The site on the transcriptional repressor SdpR poses a mixed chemical problem. It is largely helical, with greasy side chains lying among charged and polar ones, so a binder must cover the hydrophobic surface without leaving polar groups buried and unpaired. The binder here is a nanobody. All structures and shifts in binding are computed, and none is confirmed by measurement.

Target sequence: MNEVFKALSDPTRRRIIQLLGHGERTAGELAASFDMTKPSMSHHFAVLKEAGLIVSRREGQQIFYALNTTVMEDVLARIWDLFGGAESKGRSDT

Starting nanobody: DVQLQASGGGSVQAGGSLRLSCVASQNLFGLFIMGWYRQVPGSQRERVALIFKTNTNYAGSVEGRFTISRDNAKNSIYLQMNNLKPEDSAVYYCRAIFLGSYWGQGTQVTVSS

Structure prediction before any mutation:
Amino acid sequence: MNEVFKALSDPTRRRIIQLLGHGERTAGELAASFDMTKPSMSHHFAVLKEAGLIVSRREGQQIFYALNTTVMEDVLARIWDLFGGAESKGRSDT
Amino acid sequence: DVQLQASGGGSVQAGGSLRLSCVASQNLFGLFIMGWYRQVPGSQRERVALIFKTNTNYAGSVEGRFTISRDNAKNSIYLQMNNLKPEDSAVYYCRAIFLGSYWGQGTQVTVSS
């Protein structure tokens, strides 16, 4: 879980995850959404994939990325616990 | 981008009821933390209710009177508002949380004494 949150500390990687919340995307589609070089985007994909946040599949010459929904459920459950768990100890009503 | 369409606002007498609806344009809706916020002019938006899967969280001022619910098949959440009071008058906003926030357009609720 610490590796997952470290991977999400970067705003570009958070945006990649948000885009994949809309469904599967090719590597090319994701890269086109950012004004970045292909090696920079490939680095972000590798970090997310190593953290288990995204999965890939090859279809022909294209690579498709999708969220790992199990890992994402755990991330959002931890965010929810901060609303609930921290609320029981040092309540915040936001 | 997640698009949220809120509806169901209106005018009602104190003690009455309203049901708000919010539909999301999202394939992975079931993963999202969803909720309702409200705002009166000159104030910040305040949380009314949140839902994540079957877990819910309410502001103290609405607990026991408001019920948030979720229908993943329709990509929708609802807010059943019972025993409405004039202080519940506000613009109500639907919110989706997924490593950031997405907001719907507001729907006005007006409660007359």

Numbering runs sequentially along each chain, not by an antibody scheme. Each round changes the parent, the best nanobody so far.

## Round 1: Gly100Thr

Is the Gly100Thr variant predicted to outperform the parent?

Result: No, it underperforms. Gly100 in CDR3 grazes target Gln18, whereas threonine makes no lasting contact. Binder Asp1 and Asn27 lose hydrogen bonds to target His22, and binder Phe98 leaves target Gly21. The branched side chain may nudge the loop out of place.

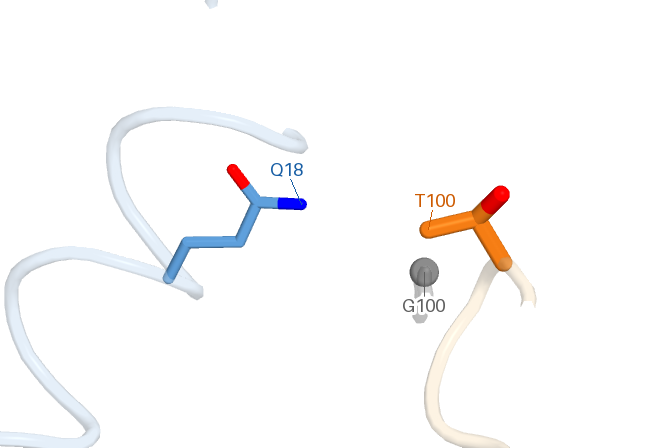
Gly100Thr beside target Gln18, with the old side chain gray, the new one orange and target residues blue. In every panel, a dashed line is a polar contact in that particular model; the description keeps to bonds found in a majority of the models.

## Round 2: Ile97Thr

Does Ile97Thr leave predicted affinity intact?

Result: No, it drops sharply. Ile97 in CDR3 only brushes target Leu76, yet with threonine the complex cannot be modelled reliably. So light a contact hardly explains the loss, though a smaller, more polar residue may support the loop less well.

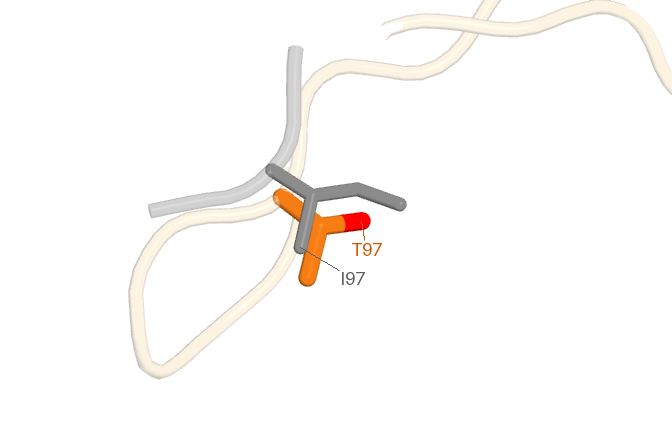
Ile97Thr, with no target residue close enough to be drawn.

## Round 3: Leu99Trp

Is Leu99Trp worth synthesizing if the goal is tighter binding?

Result: No, it is predicted to bind far worse. Leu99 in CDR3 rests against target Leu8, Ile17 and Met72 while its backbone hydrogen-bonds to target Gln18. No convincing binding arrangement emerges with tryptophan, whose double ring is probably too bulky for this hydrophobic niche.

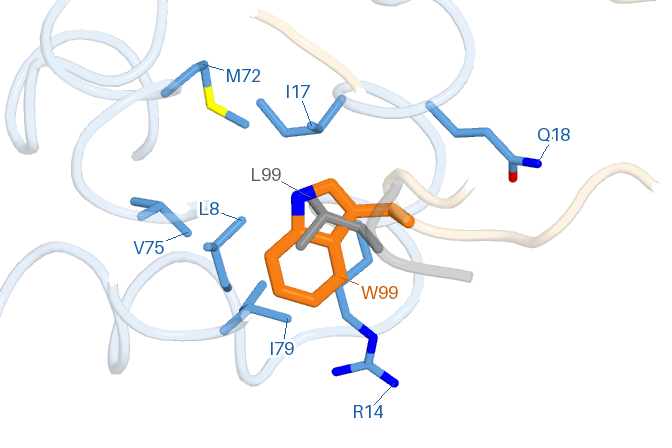
Leu99Trp among target Leu8, Ile17, Gln18 and Met72.

## Round 4: Leu50Glu

Does the Leu50Glu variant gain or lose affinity compared with the parent?

Result: Neither; predicted affinity is about the same, and the parent stays. Leucine and glutamate at this CDR2 position both lie against target Trp80. Glutamate's methylene groups may supply the contact while its charge stays in water.

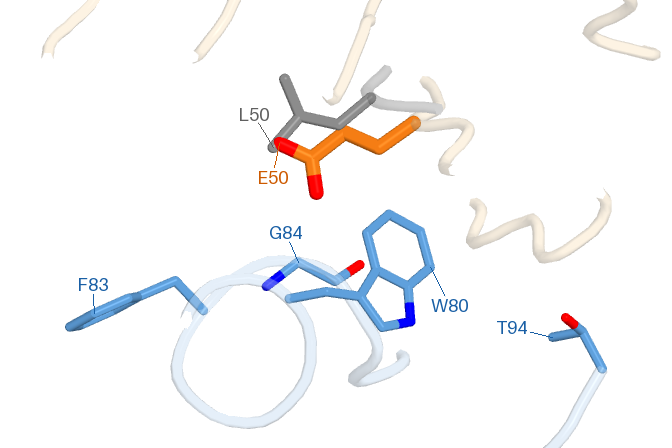
Leu50Glu near target Trp80, Phe83 and Gly84.

## Round 5: Phe98Leu

Does Phe98Leu improve, impair or maintain binding?

Result: It is predicted to impair it. The CDR3 phenylalanine spans target Ile17, Gln18, Gly21, Leu67, Met72 and Leu76. Leucine keeps only the packing against target Leu76, though its backbone hydrogen-bonds to target Gln18. Binder Asp1 also loses its bond to target His22. Leucine seems too small to replace the ring.

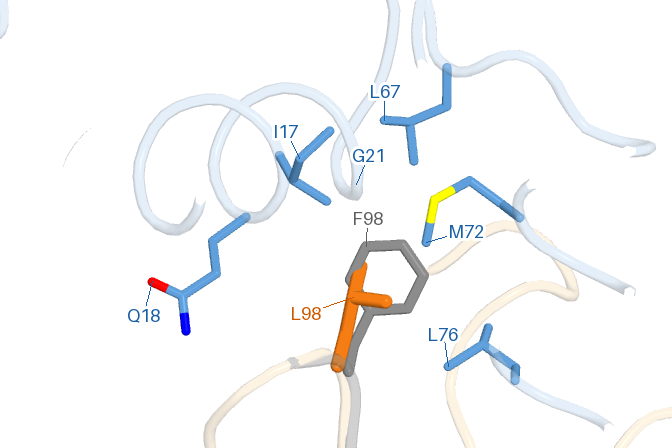
Phe98Leu among target Ile17, Gln18, Gly21, Leu67, Met72 and Leu76.

## Round 6: Phe52Ser/Thr56Gln/Tyr102Phe

Can the Phe52Ser/Thr56Gln/Tyr102Phe variant out-bind the parent?

Result: No, it falls far short in the prediction and has no dependable placement. Phe52 in CDR2 covers target Leu76, Ala77 and Trp80, while binder Thr56 and Tyr102 merely skim target Trp80 and Gln18, respectively. Losing the ring at 52 is a plausible cause, but this round cannot separate the changes.

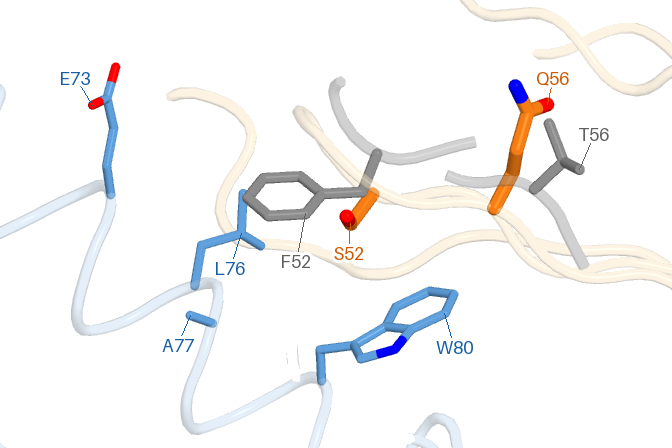
Phe52Ser/Thr56Gln near target Glu73, Leu76, Ala77 and Trp80.

## Round 7: Phe52Leu

Is the Phe52Leu variant expected to outperform the parent?

Result: No, it underperforms badly. With leucine replacing the ring against target Leu76, Ala77 and Trp80, the model finds no credible complex. Hydrophobicity alone appears insufficient; this helix face probably needs a broad, flat partner.

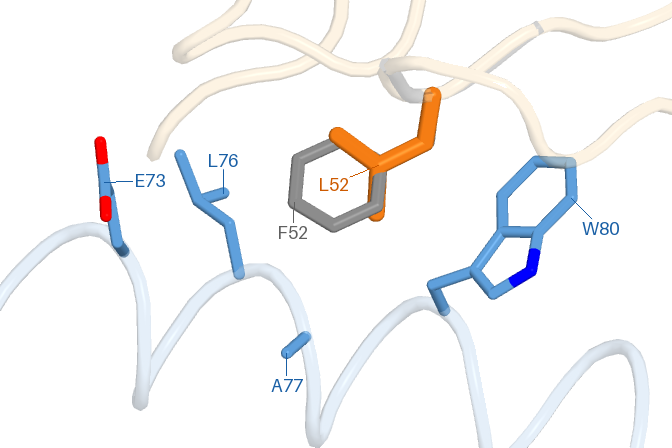
Phe52Leu laid onto the parent's pose, near target Leu76, Ala77 and Trp80.

## Round 8: Leu31Thr/Ile51Asn/Phe98Ala

Does Leu31Thr/Ile51Asn/Phe98Ala preserve computed affinity?

Result: No, it falls steeply, and the binding position becomes uncertain. In the parent, Leu31 in CDR1 leans on target Glu73 and Ile51 in CDR2 scarcely reaches target Trp80. Alanine removes the widely connected ring at binder position 98. That fits round 5, but all three changes strip hydrophobic surface and any could contribute.

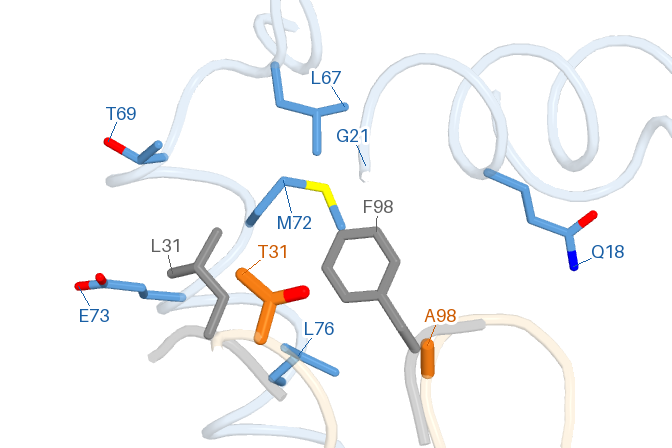
Phe98Ala/Leu31Thr near target Gln18, Leu67, Met72, Glu73 and Leu76.

## Round 9: Phe52Tyr

Is Phe52Tyr worth making for tighter binding?

Result: No, it is expected to bind worse. Tyrosine meets target Leu76, Ala77 and Trp80 just as phenylalanine does, so the contacts do not explain the decline. Its hydroxyl may be costly to pull from water in this mostly nonpolar setting.

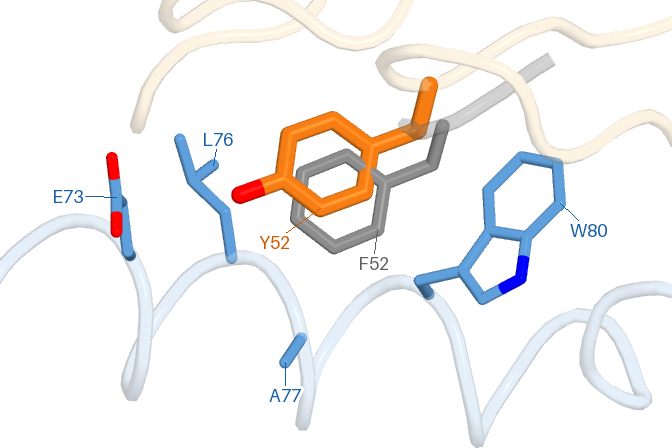
Phe52Tyr against target Leu76, Ala77 and Trp80.

## Round 10: Tyr102Leu

Does the Tyr102Leu variant gain or lose affinity?

Result: It loses predicted affinity. Tyr102 in CDR3 has only a glancing contact with target Gln18, and leucine holds none. That small difference explains little, although tyrosine may suit this polar edge better or help shape the loop.

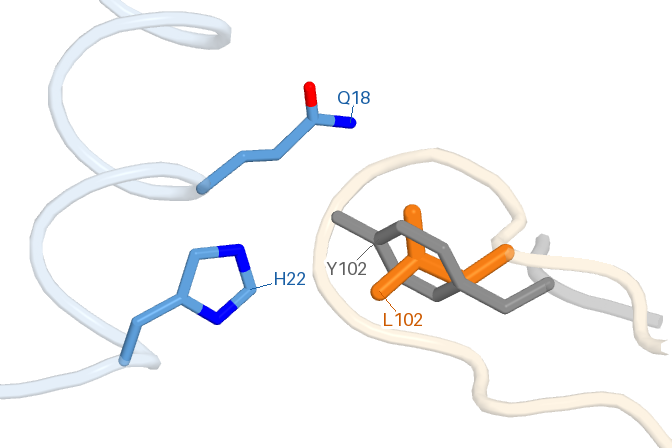
Tyr102Leu near target Gln18 and His22.

## Round 11: Ile97Tyr

Is Ile97Tyr likely to improve, impair or maintain binding?

Result: It is predicted to improve it, and the variant becomes the parent. Where isoleucine hardly reaches target Leu76, tyrosine lies against target Leu76, Ile79 and Phe83. Binder Ile33 also gains target Phe83, and binder Phe98 gains a backbone hydrogen bond to target Gln18 while leaving target Gly21. The ring seems to fill unused hydrophobic space, consistent with the smaller threonine faring poorly.

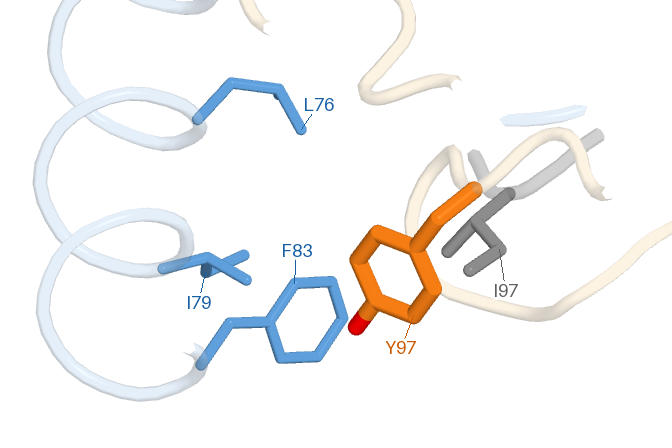
Ile97Tyr beside target Leu76, Ile79 and Phe83.

## Round 12: Phe98Tyr

Can the Phe98Tyr variant out-bind the new parent?

Result: No, its predicted binding is much weaker. Tyrosine keeps target Ile17, Gln18, Met72 and Leu76, including the backbone hydrogen bond, but loses target Leu67. Binder Asn27 loses its bond to target His22, and binder Ile33 parts from target Leu76. A pocket that leucine underfills may still have no room or partner for a hydroxyl.

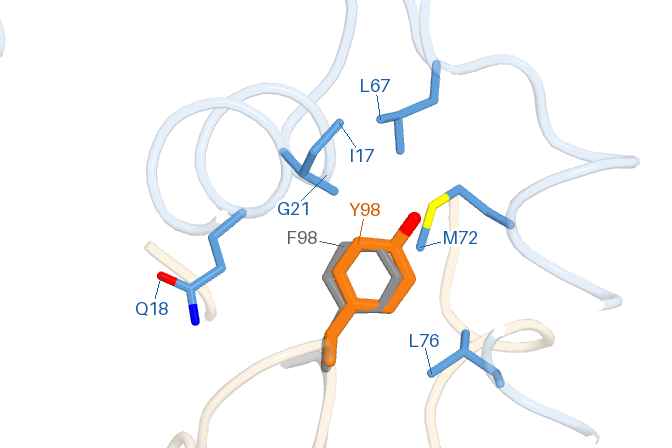
Phe98Tyr among target Ile17, Gln18, Leu67, Met72 and Leu76.

## Round 13: Leu31Pro/Tyr97Phe/Leu99Glu

Is the Leu31Pro/Tyr97Phe/Leu99Glu variant predicted to outperform the parent?

Result: No, it does far worse and yields no trustworthy complex. Glutamate brings charge to where binder Leu99 meets target Leu8 and Ile17. Proline may distort CDR1 beside target Glu73, and phenylalanine removes the hydroxyl from the ring facing target Leu76, Ile79 and Phe83. Their separate effects are unknown.

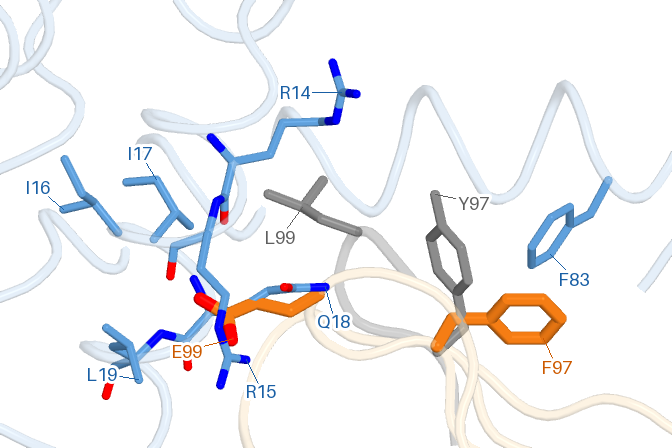
Leu99Glu/Tyr97Phe laid onto the parent's pose, near target Arg14, Ile17, Gln18 and Phe83.

## Round 14: Asn27Asp/Leu28Phe/Leu31Asn

Does Asn27Asp/Leu28Phe/Leu31Asn leave modelled affinity intact?

Result: No, it drops greatly. In the parent, Asn27 hydrogen-bonds to the backbone of target His22, Leu28 rests on target Gly21 and Leu31 on target Glu73. Asp27 and Phe28 keep no stable contact, and Asn31 only skims target Glu73 and Leu76. Binder Ile33 and Tyr97 also lose target Leu76. CDR1 appears to loosen, with no single change identifiable as the cause.

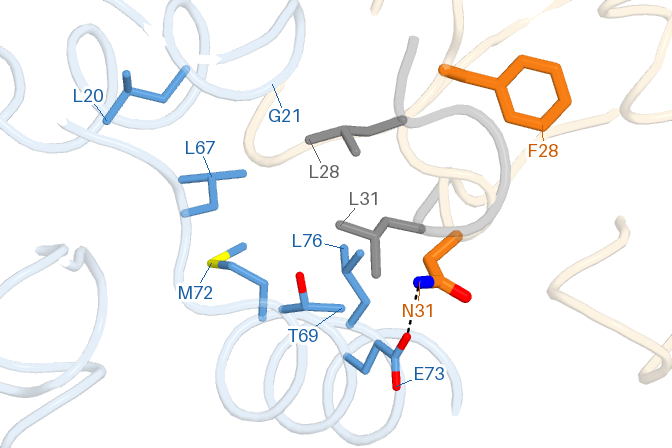
Leu31Asn/Leu28Phe near target Gly21, Leu67, Glu73 and Leu76.

## Round 15: Leu28Tyr

Is Leu28Tyr worth synthesizing for tighter binding?

Result: Yes, it is predicted to bind better and becomes the parent. Leucine lies only on target Gly21, while tyrosine extends to target Leu67 and Thr69. Binder Asn27, Leu31 and Leu99 gain target Gly23, Thr69 and Arg14, respectively, although binder Leu50 loses target Phe83. A ring with a polar tip may suit this partly polar surface. Round 14's phenylalanine came with other changes, so the hydroxyl's role remains open.

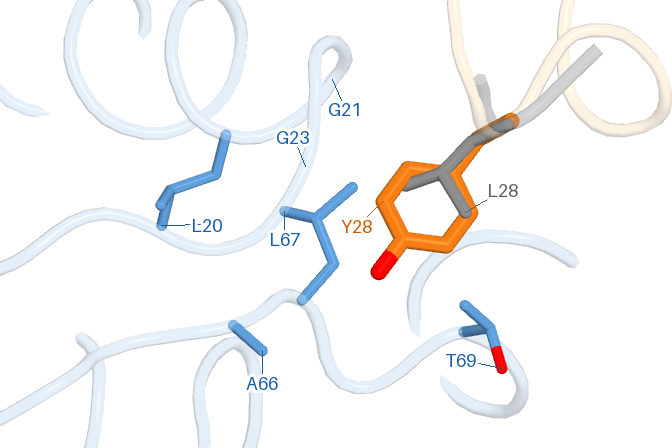
Leu28Tyr beside target Gly21, Leu67 and Thr69.

## Round 16: Leu31Phe/Leu50Met/Asn55Arg

Does the Leu31Phe/Leu50Met/Asn55Arg variant gain or lose affinity?

Result: It loses affinity in the prediction. Phe31 keeps leucine's contacts with target Thr69 and Glu73. Met50 and Arg55 in CDR2 both stay on target Trp80, with methionine adding target Phe83 and arginine a salt bridge to target Asp81. However, binder Tyr28 trades target Thr69 for Gly23, binder Asn27 loses target Gly23, and binder Ile33 loses target Leu76. These shifts may outweigh the gains, but cannot be assigned to one change.

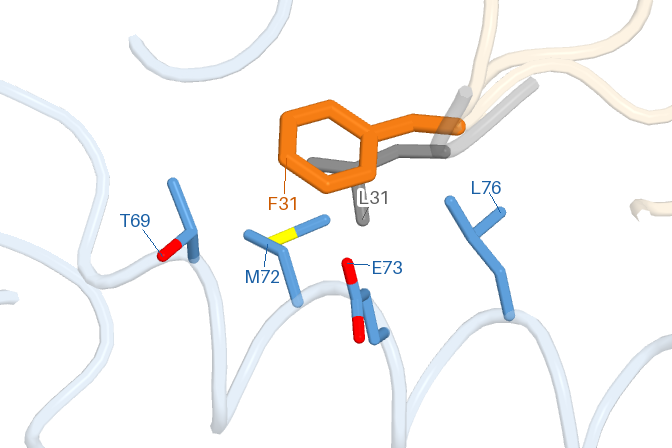
Leu31Phe near target Thr69, Met72, Glu73 and Leu76.

## Round 17: Asn27Arg/Phe32Leu/Thr56Ile

Does Asn27Arg/Phe32Leu/Thr56Ile improve, impair or maintain binding?

Result: It greatly improves predicted binding, and all three changes carry forward. Arg27 still lies against target His22 and Gly23, but asparagine's hydrogen bond to the His22 backbone gives way to a backbone-to-backbone bond with target Gly21. Binder Tyr28 also bonds backbone to backbone with that glycine, binder Gln26 settles against it, and binder Leu31 moves from target Thr69 to Met72.

Binder position 32 has no lasting target contact before or after, and position 56 still only grazes target Trp80. A better-seated CDR1 is a reasonable inference, but the credit belongs to the set.

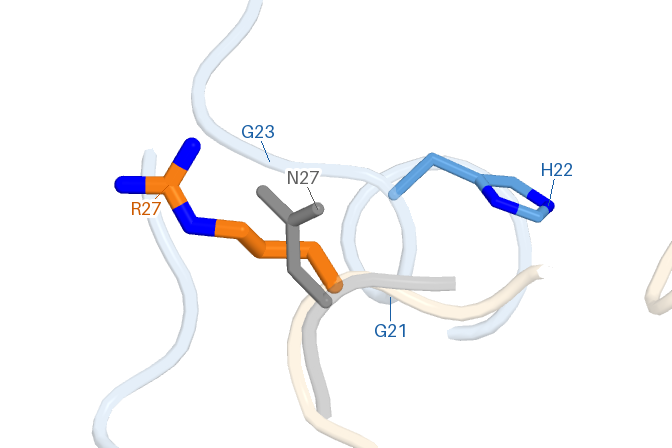
Asn27Arg beside target Gly21, His22 and Gly23.

## Round 18: Gly100Ser

Can the Gly100Ser variant out-bind the parent?

Result: No, the prediction is roughly a tie, so the parent stays. Serine turns glycine's faint contact with target Gln18 into a hydrogen bond, but binder Leu99 swaps its backbone bond to that residue for packing. One bond seems simply to replace another. Unbranched serine may fit more easily than threonine, though they are tried in different parents.

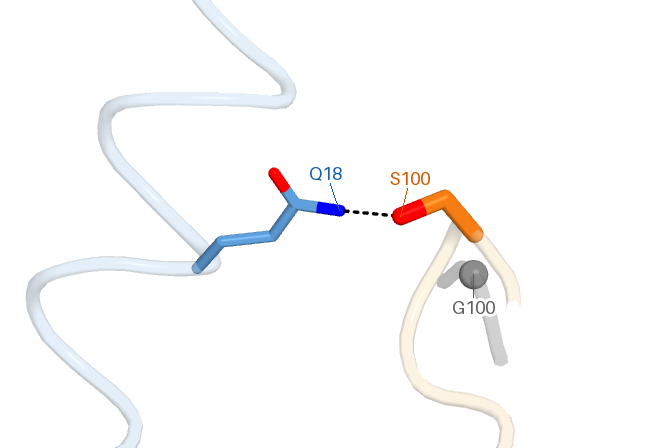
Gly100Ser beside target Gln18.

## The overall best design

The best design comes from round 17 and carries Asn27Arg/Leu28Tyr/Phe32Leu/Thr56Ile/Ile97Tyr. It is predicted to bind far better than the starting nanobody, with a confidently modelled interface.

Final nanobody: DVQLQASGGGSVQAGGSLRLSCVASQRYFGLLIMGWYRQVPGSQRERVALIFKTNINYAGSVEGRFTISRDNAKNSIYLQMNNLKPEDSAVYYCRAYFLGSYWGQGTQVTVSS

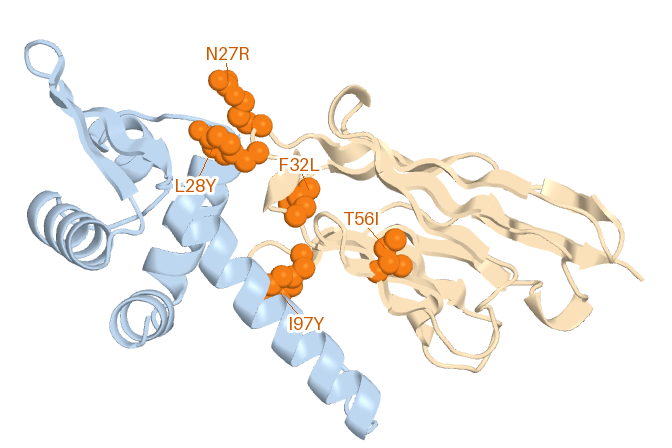
The whole final complex, with the target pale blue, the binder pale orange and side chains that differ from the start as orange spheres.

## What SdpR wants from a binder

The predictions favor closely fitted hydrophobic side chains at the center: binder Phe52 against target Leu76, Ala77 and Trp80, binder Phe98 among target Ile17, Met72 and Leu76, and binder Leu99 against target Leu8 and Ile17. They favor tyrosine at binder position 97, reaching target Ile79 and Phe83, and at 28, reaching target Leu67 and Thr69.

Around this core, the best model pairs the CDR1 backbone with target Gly21, with Arg27 favored only as part of a set. The CDR3 backbone and binder Tyr102 hydrogen-bond to target Gln18. Binder Asp1 and Lys53 form salt bridges with target Arg15 and Glu73, though neither is varied. Binder position 50 tolerates glutamate, and 100 accepts glycine or serine.

The predictions argue against leucine or tyrosine at binder positions 52 and 98, tryptophan at 99, threonine at 97 or 100, and leucine at 102. They also suggest judging any new salt bridge or hydrogen bond by what it displaces elsewhere.